# Nanobody variants against an archaeal ArsR-family regulator

The starting design was a 125-residue nanobody modelled against the helices and loops of an archaeal ArsR-family regulatory protein.

Target: MDKDDGKSLFLEFFGGRPFFRVVDFLLENRLQDFSKSEIARGAGVSWATLYNHWPKLEKQGIVKATRKVGNITLYQLNESNPLVKSMKRMELALIERAANAEEANAKMKVRPAQALH

Starting design: EVQLVESGGGLVQPGGSLRLSCAASGFPISYQDMYWVRQAPGKGLEWVSEISRRGGSTKYPQSVRGRFTISRDNAKNTLYLQMNSLRPEDTAVYYCAKSRTFGSGDVIIEDLDVRGQGTLVTVSS

Predicted structure:
Amino acid sequence: MDKDDGKSLFLEFFGGRPFFRVVDFLLENRLQDFSKSEIARGAGVSWATLYNHWPKLEKQGIVKATRKVGNITLYQLNESNPLVKSMKRMELALIERAANAEEANAKMKVRPAQALH
Amino acid sequence: EVQLVESGGGLVQPGGSLRLSCAASGFPISYQDMYWVRQAPGKGLEWVSEISRRGGSTKYPQSVRGRFTISRDNAKNTLYLQMNSLRPEDTAVYYCAKSRTFGSGDVIIEDLDVRGQGTLVTVSS
């Protein structure tokens, strides 16, 4: 059982405000594009909440349009944007910190307790 | 030390299926985007699949899209590649890899950390 599978260090650090929930969803799902309704559902925010934040997401260059399917425009994380690249580096730093802490903790657990008899 | 050990390759007829495994040790795969790459005889490395750290998204080239499925089990520290509808042109040594870089969004093959011996898949009548 993997208790940490699906856990977001990004949201843990920044908090779960809707803007960051949307950014976190886009970071994890960076390899595909989505409609706005799919983004709202995946990020766990309402339609109204997404629409209220959408102008900022667009203005800051966080999202880019990729293609149309019928009348629906699909969007994806804009990974060429330096702001997005900085957020990805922040996420990596949080991950590396967690990995280093786990490694240090594992070394303490492996330390020979039997040597303390 | 970081180790990646591929397994599950073999000889299979066209149209057949195989499931490859990549057992990782020395690092938690949950902290890394993970990749499958392959090398056909006499050719360079070709990217085959990518999966995000938590498994939220995957990507495939057109040559394998719809036939191959990458997955991960972070609890077992293992990466998988399910290969269906295999063709002779899928014959290659398959390797799993992690990225040496972060933040590019377009990780090129030269940025991948390929360190296992690979597993041979042969698709032949």

No binder described here was made or tested; all structures and binding effects are predictions. Numbering is sequential along each chain, not by an antibody scheme.

The binder's CDR2 loop surrounded target Glu28 with hydrogen bonds and formed salt bridges to target Asp24, Glu28 and Glu91. CDR1 met target Arg30 and the helical stretch from Ile95 to Glu102, while CDR3 rested against target Leu92.

## 1. Serine 57 to isoleucine

Changing serine 57 to isoleucine was predicted to give a worse binder than the start. This CDR2 serine had hydrogen-bonded to the backbone of target Glu28 and lain against Asn29, Leu31 and Gln32. Isoleucine lacks the hydroxyl for that bond, and the variant could not be placed reliably.

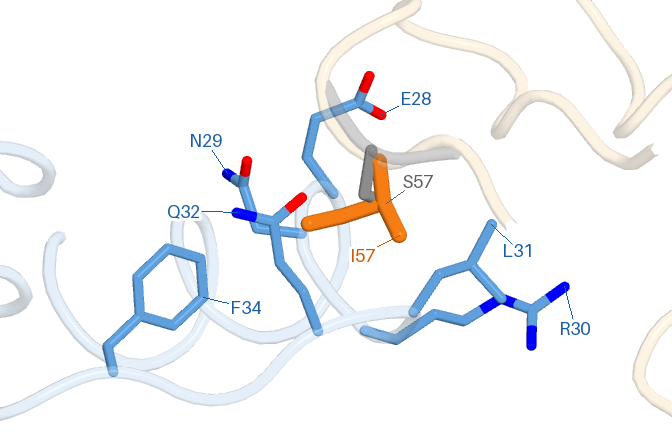
Serine 57 (gray) to isoleucine (orange), overlaid on the earlier pose, with target Glu28 to Gln32 and Phe34 in blue. Throughout, dashed lines are the polar contacts of just the one model drawn; the description keeps to bonds found in a majority of the models.

## 2. Aspartate 33 to tyrosine

The binding prediction for aspartate 33 to tyrosine was a large gain, and this variant became the current lead. In CDR1, a salt bridge to target Arg30 gave way to packing against Arg30 and Leu31. Binder Phe102 gained contact with target Ile95 and Ala99, and the binder's Ser104 backbone bonded to Arg30. Binder Glu50 lost its bridge to Arg30, and binder Arg54 left target Gly6. Covering this target loop with a ring apparently outweighed the lost charge pairs.

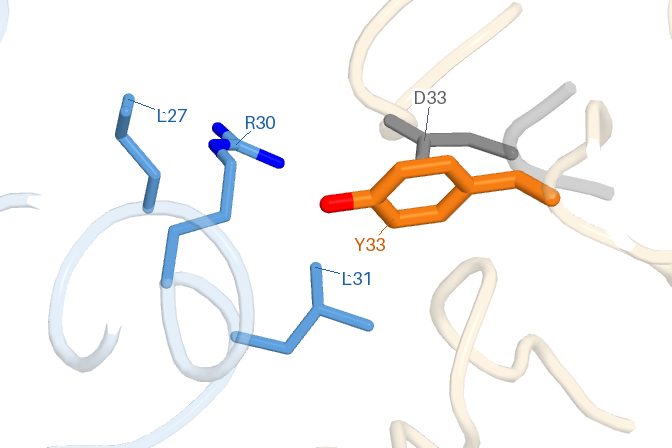
Aspartate 33 to tyrosine, with target Leu27, Arg30 and Leu31.

## 3. Tyrosine 31 to isoleucine

With tyrosine 31 changed to isoleucine, the complex was predicted to form far less readily than with the current lead. The CDR1 tyrosine had covered target Ile95, Ala98, Ala99 and Glu102, hydrogen-bonding to the last. No dependable pose emerged, suggesting that hydrophobicity alone was insufficient on this helix.

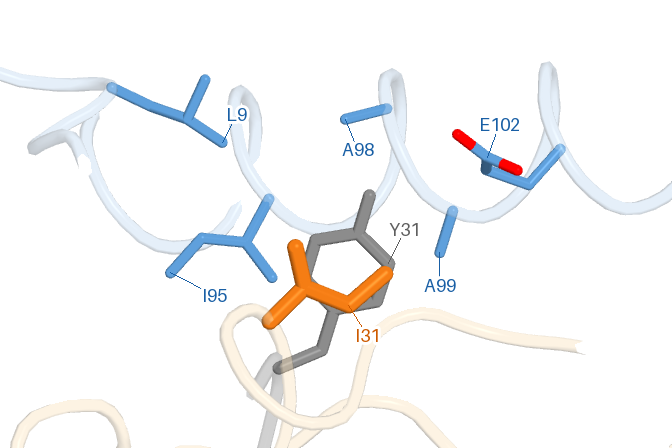
Tyrosine 31 to isoleucine, with target Ile95, Ala98, Ala99 and Glu102.

## 4. Tyrosine 33 to phenylalanine

Tyrosine 33 to phenylalanine gave a worse predicted binder than the current lead. The ring still lay against target Arg30 and Leu31, so the contacts did not explain why the hydroxyl helped.

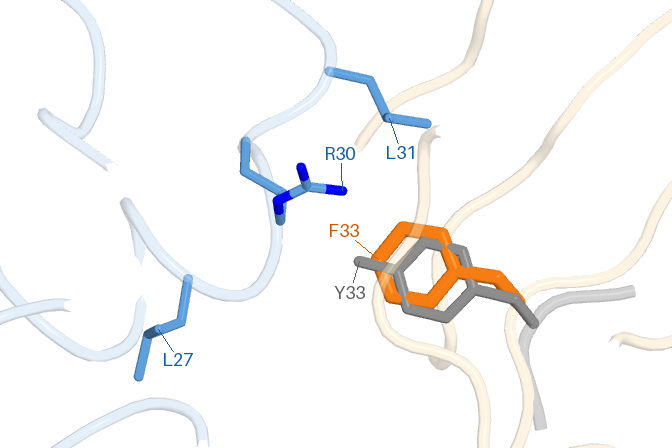
Tyrosine 33 to phenylalanine, with target Leu27, Arg30 and Leu31.

## 5. Serine 57 to threonine

The computed effect of serine 57 to threonine on binding was a large loss. In the current lead, the serine hydrogen-bonded to the backbones of target Glu28 and Leu31. Threonine kept a hydroxyl but left the binder's placement uncertain, perhaps because its extra methyl group crowded the target loop.

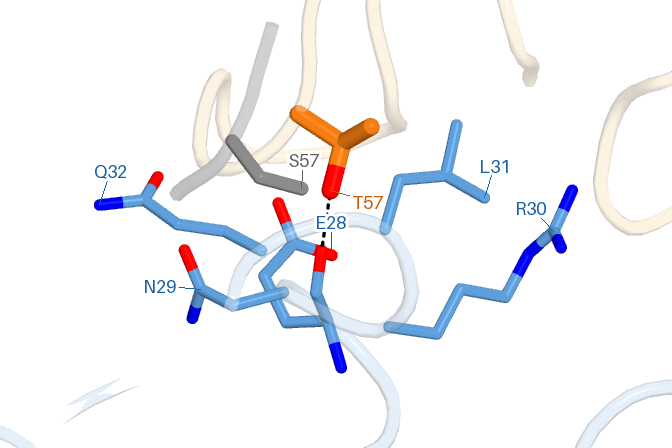
Serine 57 to threonine, with target Glu28 to Gln32.

## 6. Glycine 103 to arginine

After the change of glycine 103 to arginine, the complex was expected to form far less readily. Either residue at this CDR3 position only grazed target Leu92. However, binder Tyr33 lost contact with target Arg30 and Leu31, and binder Glu50 with Leu31, suggesting that the long, charged side chain disturbed the wider fit.

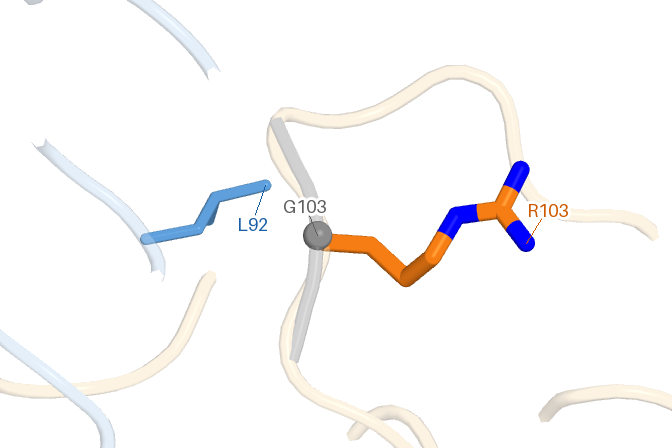
Glycine 103 to arginine, with target Leu92.

## 7. Tyrosine 31 to asparagine

Tyrosine 31 to asparagine was modelled as a far worse binder, with no reliable pose. Asparagine can form hydrogen bonds, but it probably could not replace the ring's coverage of the target helix from Ile95 to Glu102.

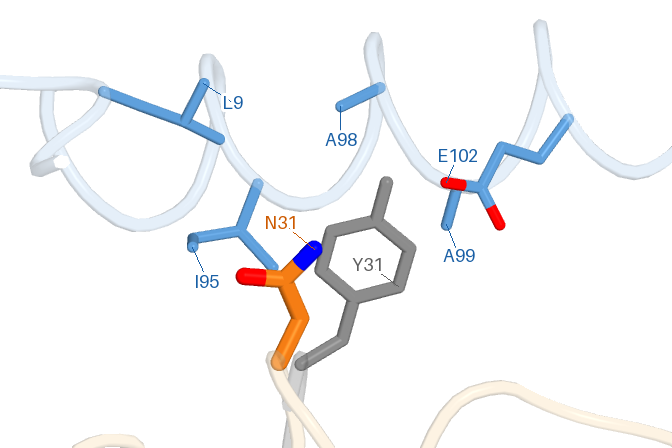
Tyrosine 31 to asparagine, overlaid on the earlier pose, with target Ile95, Ala98, Ala99 and Glu102.

## 8. Serine 57 to glycine

For serine 57 to glycine, the binding prediction was a large loss. Glycine lost the serine's hydrogen bonds and only brushed target Glu28, Asn29 and Gln32. Binder Tyr33 also came away from target Arg30 and Leu31, and binder Ser52 no longer packed against Glu28. Small size alone thus appeared insufficient here.

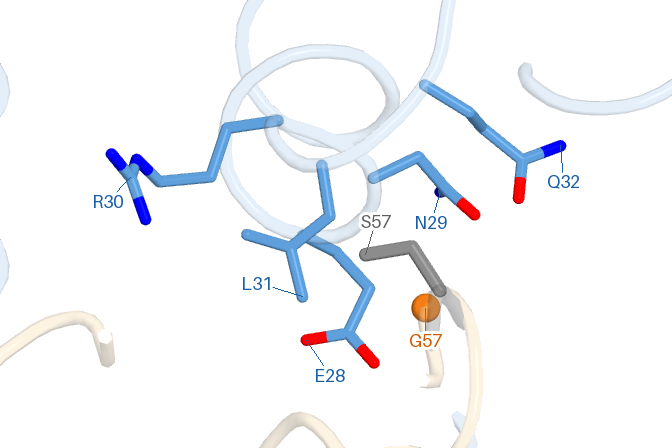
Serine 57 to glycine, with target Glu28 to Gln32.

## 9. Tyrosine 33 to asparagine

With tyrosine 33 changed to asparagine, the complex was predicted to form far less readily. The ring that had covered target Arg30 and Leu31 was gone, and the variant's position was uncertain. Together with the aspartate and phenylalanine results, this suggested that a short polar side chain was a poor substitute for an aromatic one.

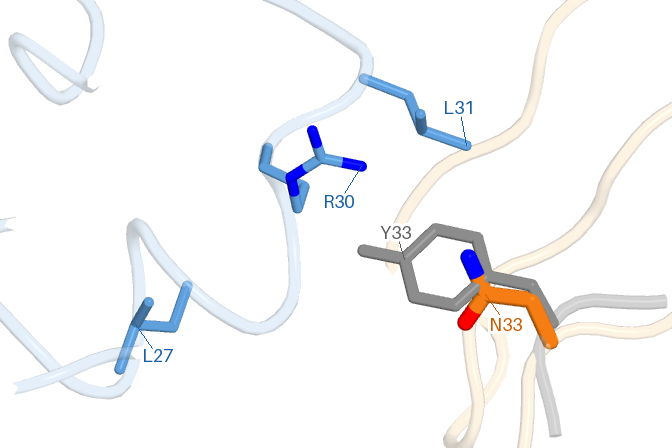
Tyrosine 33 to asparagine, with target Leu27, Arg30 and Leu31.

## 10. Tyrosine 31 to arginine

Tyrosine 31 to arginine was expected to make a far worse binder. Arginine could in principle pair with target Glu102, but no trustworthy pose resulted. Its flexible, charged chain probably suited target Ile95, Ala98 and Ala99 less well than a flat ring.

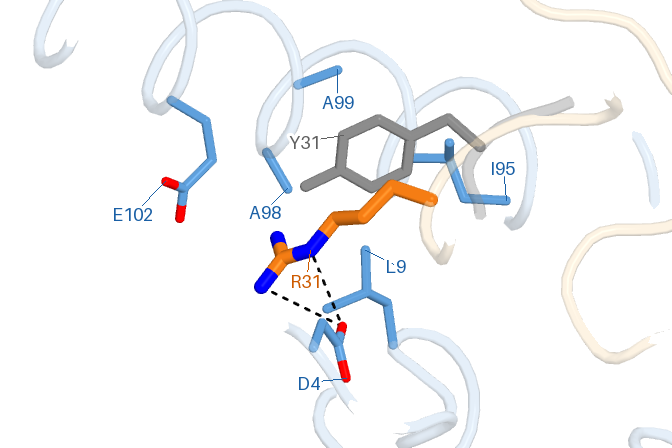
Tyrosine 31 to arginine, with target Asp4, Leu9, Ile95, Ala98, Ala99 and Glu102.

## 11. Tyrosine 31 to valine

The computed result for tyrosine 31 to valine was a large loss in binding. Like the isoleucine variant, it could not be placed with confidence. Valine was presumably too short to span target Ile95 to Glu102.

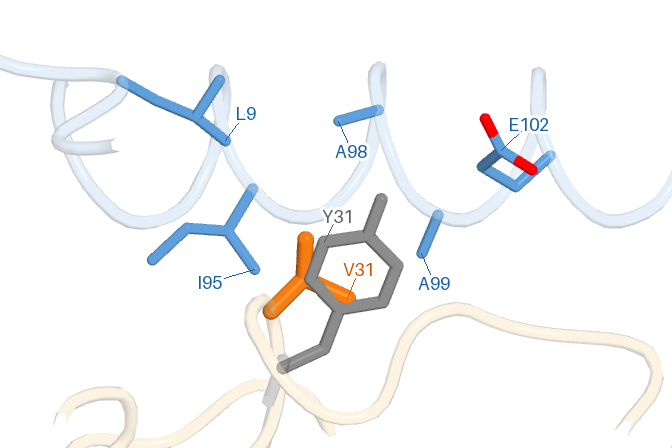
Tyrosine 31 to valine, with target Ile95, Ala98, Ala99 and Glu102.

## 12. Serine 57 to glutamate

After the change of serine 57 to glutamate, the modelled complex formed far less readily, and its arrangement was uncertain. Glutamate cannot donate serine's hydrogen bonds to the target backbone, and it may also have been repelled by target Glu28.

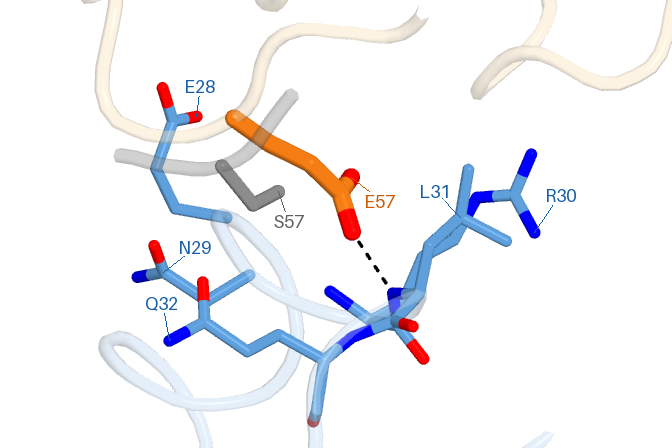
Serine 57 to glutamate, with target Glu28 to Gln32.

## 13. Glycine 105 to aspartate

Glycine 105 to aspartate gave a better predicted binder and joined Tyr33 in the current lead. The CDR3 glycine had scarcely reached target Arg30. Aspartate lay against that residue, hydrogen-bonded to it through the binder backbone, and formed salt bridges with target Arg30 and Lys88. These attractions apparently outweighed the nearby negative charge of target Glu79.

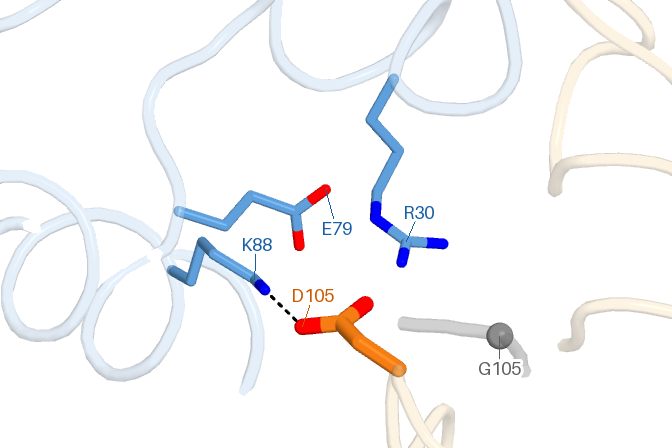
Glycine 105 to aspartate, with target Arg30, Glu79 and Lys88.

## 14. Arginine 53 to alanine

The binding prediction for arginine 53 to alanine was a large loss. This CDR2 arginine had formed a salt bridge with target Glu91 and rested on Ile95. Alanine has neither the charge nor the reach, which probably explains why no dependable pose remained.

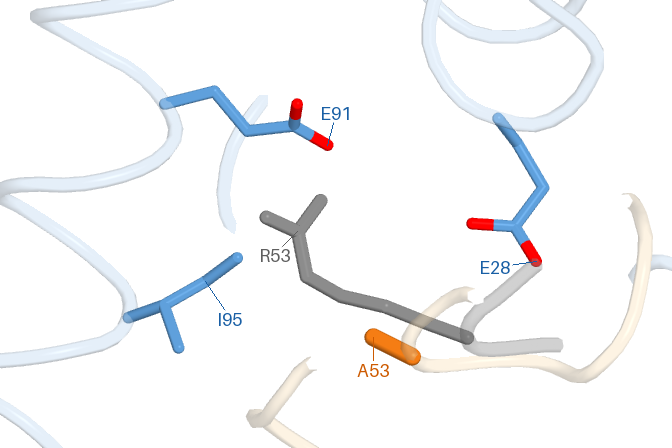
Arginine 53 to alanine, with target Glu28, Glu91 and Ile95.

## 15. Glycine 103 to serine

With glycine 103 changed to serine, the complex was predicted to form more readily, and the variant became the current lead. Both residues only skimmed target Leu92, so the contacts did not account for the gain. Serine may have steadied CDR3 while adding little bulk.

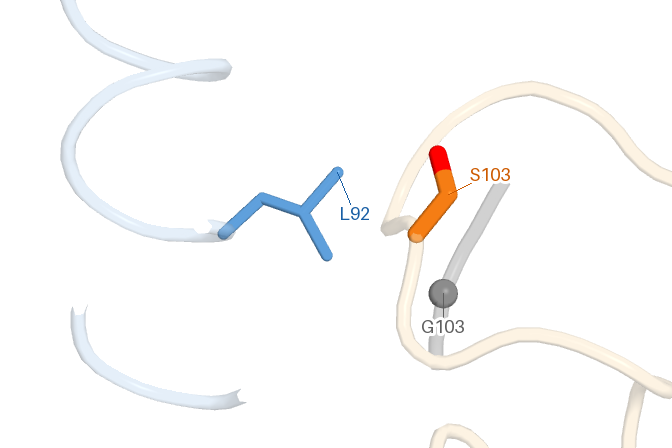
Glycine 103 to serine, with target Leu92.

## 16. Serine 104 to tyrosine

Serine 104 to tyrosine was modelled as a far worse binder. This CDR3 position lost its backbone hydrogen bond to target Arg30, while the ring contacted target Leu27, Arg30, Lys88 and Leu92, and the tyrosine hydrogen-bonded to Glu91. Binder Asp105 bridged to Arg30, a pairing that varied between models. However, binder Tyr33 and Glu50 lost their packing against target Leu31, as did binder Ser52 against Glu28. The added bulk seemed to make new contacts at the expense of more valuable ones.

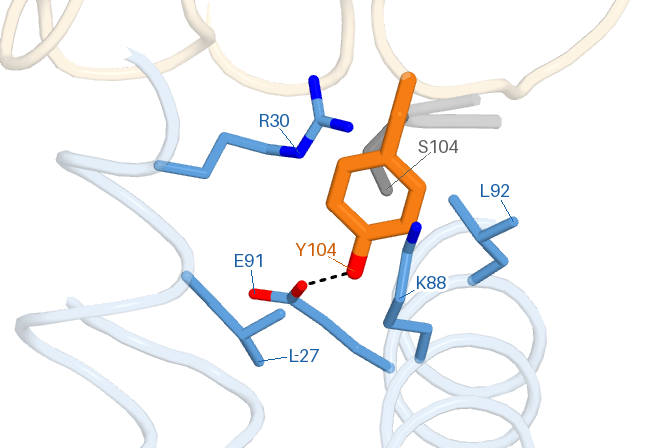
Serine 104 to tyrosine, with target Leu27, Arg30, Lys88, Glu91 and Leu92.

## 17. Serine 103 to valine

The computed effect of serine 103 to valine on binding was a large loss. Contact with target Leu92 stayed marginal and offered no explanation. The branched side chain may have favored a less suitable loop shape.

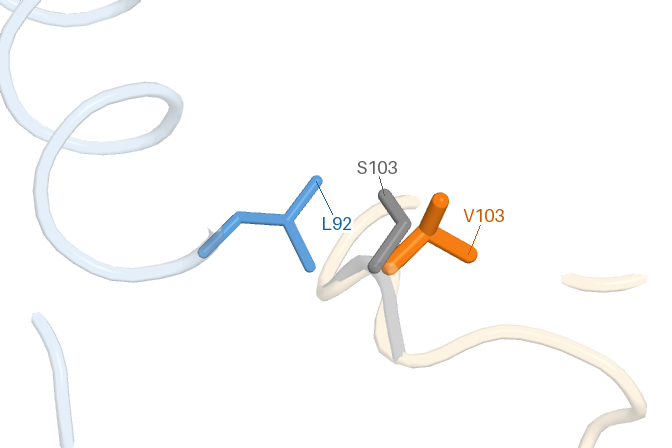
Serine 103 to valine, with target Leu92.

## The best design

The best design combined aspartate 33 to tyrosine, glycine 103 to serine and glycine 105 to aspartate. It was predicted to bind far better than the start, with a confidently modelled interface.

Final design: EVQLVESGGGLVQPGGSLRLSCAASGFPISYQYMYWVRQAPGKGLEWVSEISRRGGSTKYPQSVRGRFTISRDNAKNTLYLQMNSLRPEDTAVYYCAKSRTFSSDDVIIEDLDVRGQGTLVTVSS

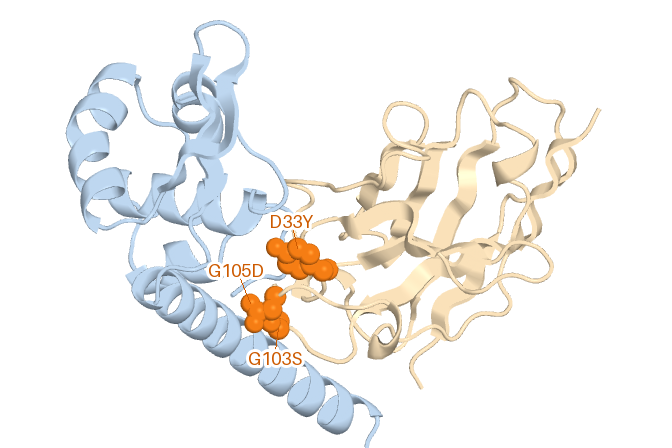
The final complex, with the target pale blue, the binder pale orange and the changed side chains as orange spheres.

## What this target wants from a binder

In CDR1, the predictions favored two tyrosines: Tyr31 across the target helix from Ile95 to Glu102, and Tyr33 against target Leu31. In CDR2, they favored Arg53 beside target Glu91 and Ile95, and a small, unbranched hydrogen-bond donor, Ser57, against the target backbone. The surrounding CDR2 network on target Glu28 persisted, although its other residues were not varied.

In CDR3, they favored serines at 103 and 104 and an acidic residue at 105. In the final model, binder Asp105 paired with target Lys88, and binder Asp106 with target Arg30.

The predictions argued against non-aromatic residues at binder positions 31 and 33, shortening Arg53, replacing Ser57, and bulky or branched side chains at 103 and 104. Extra contacts were not favored when they came at the cost of packing around target Leu31.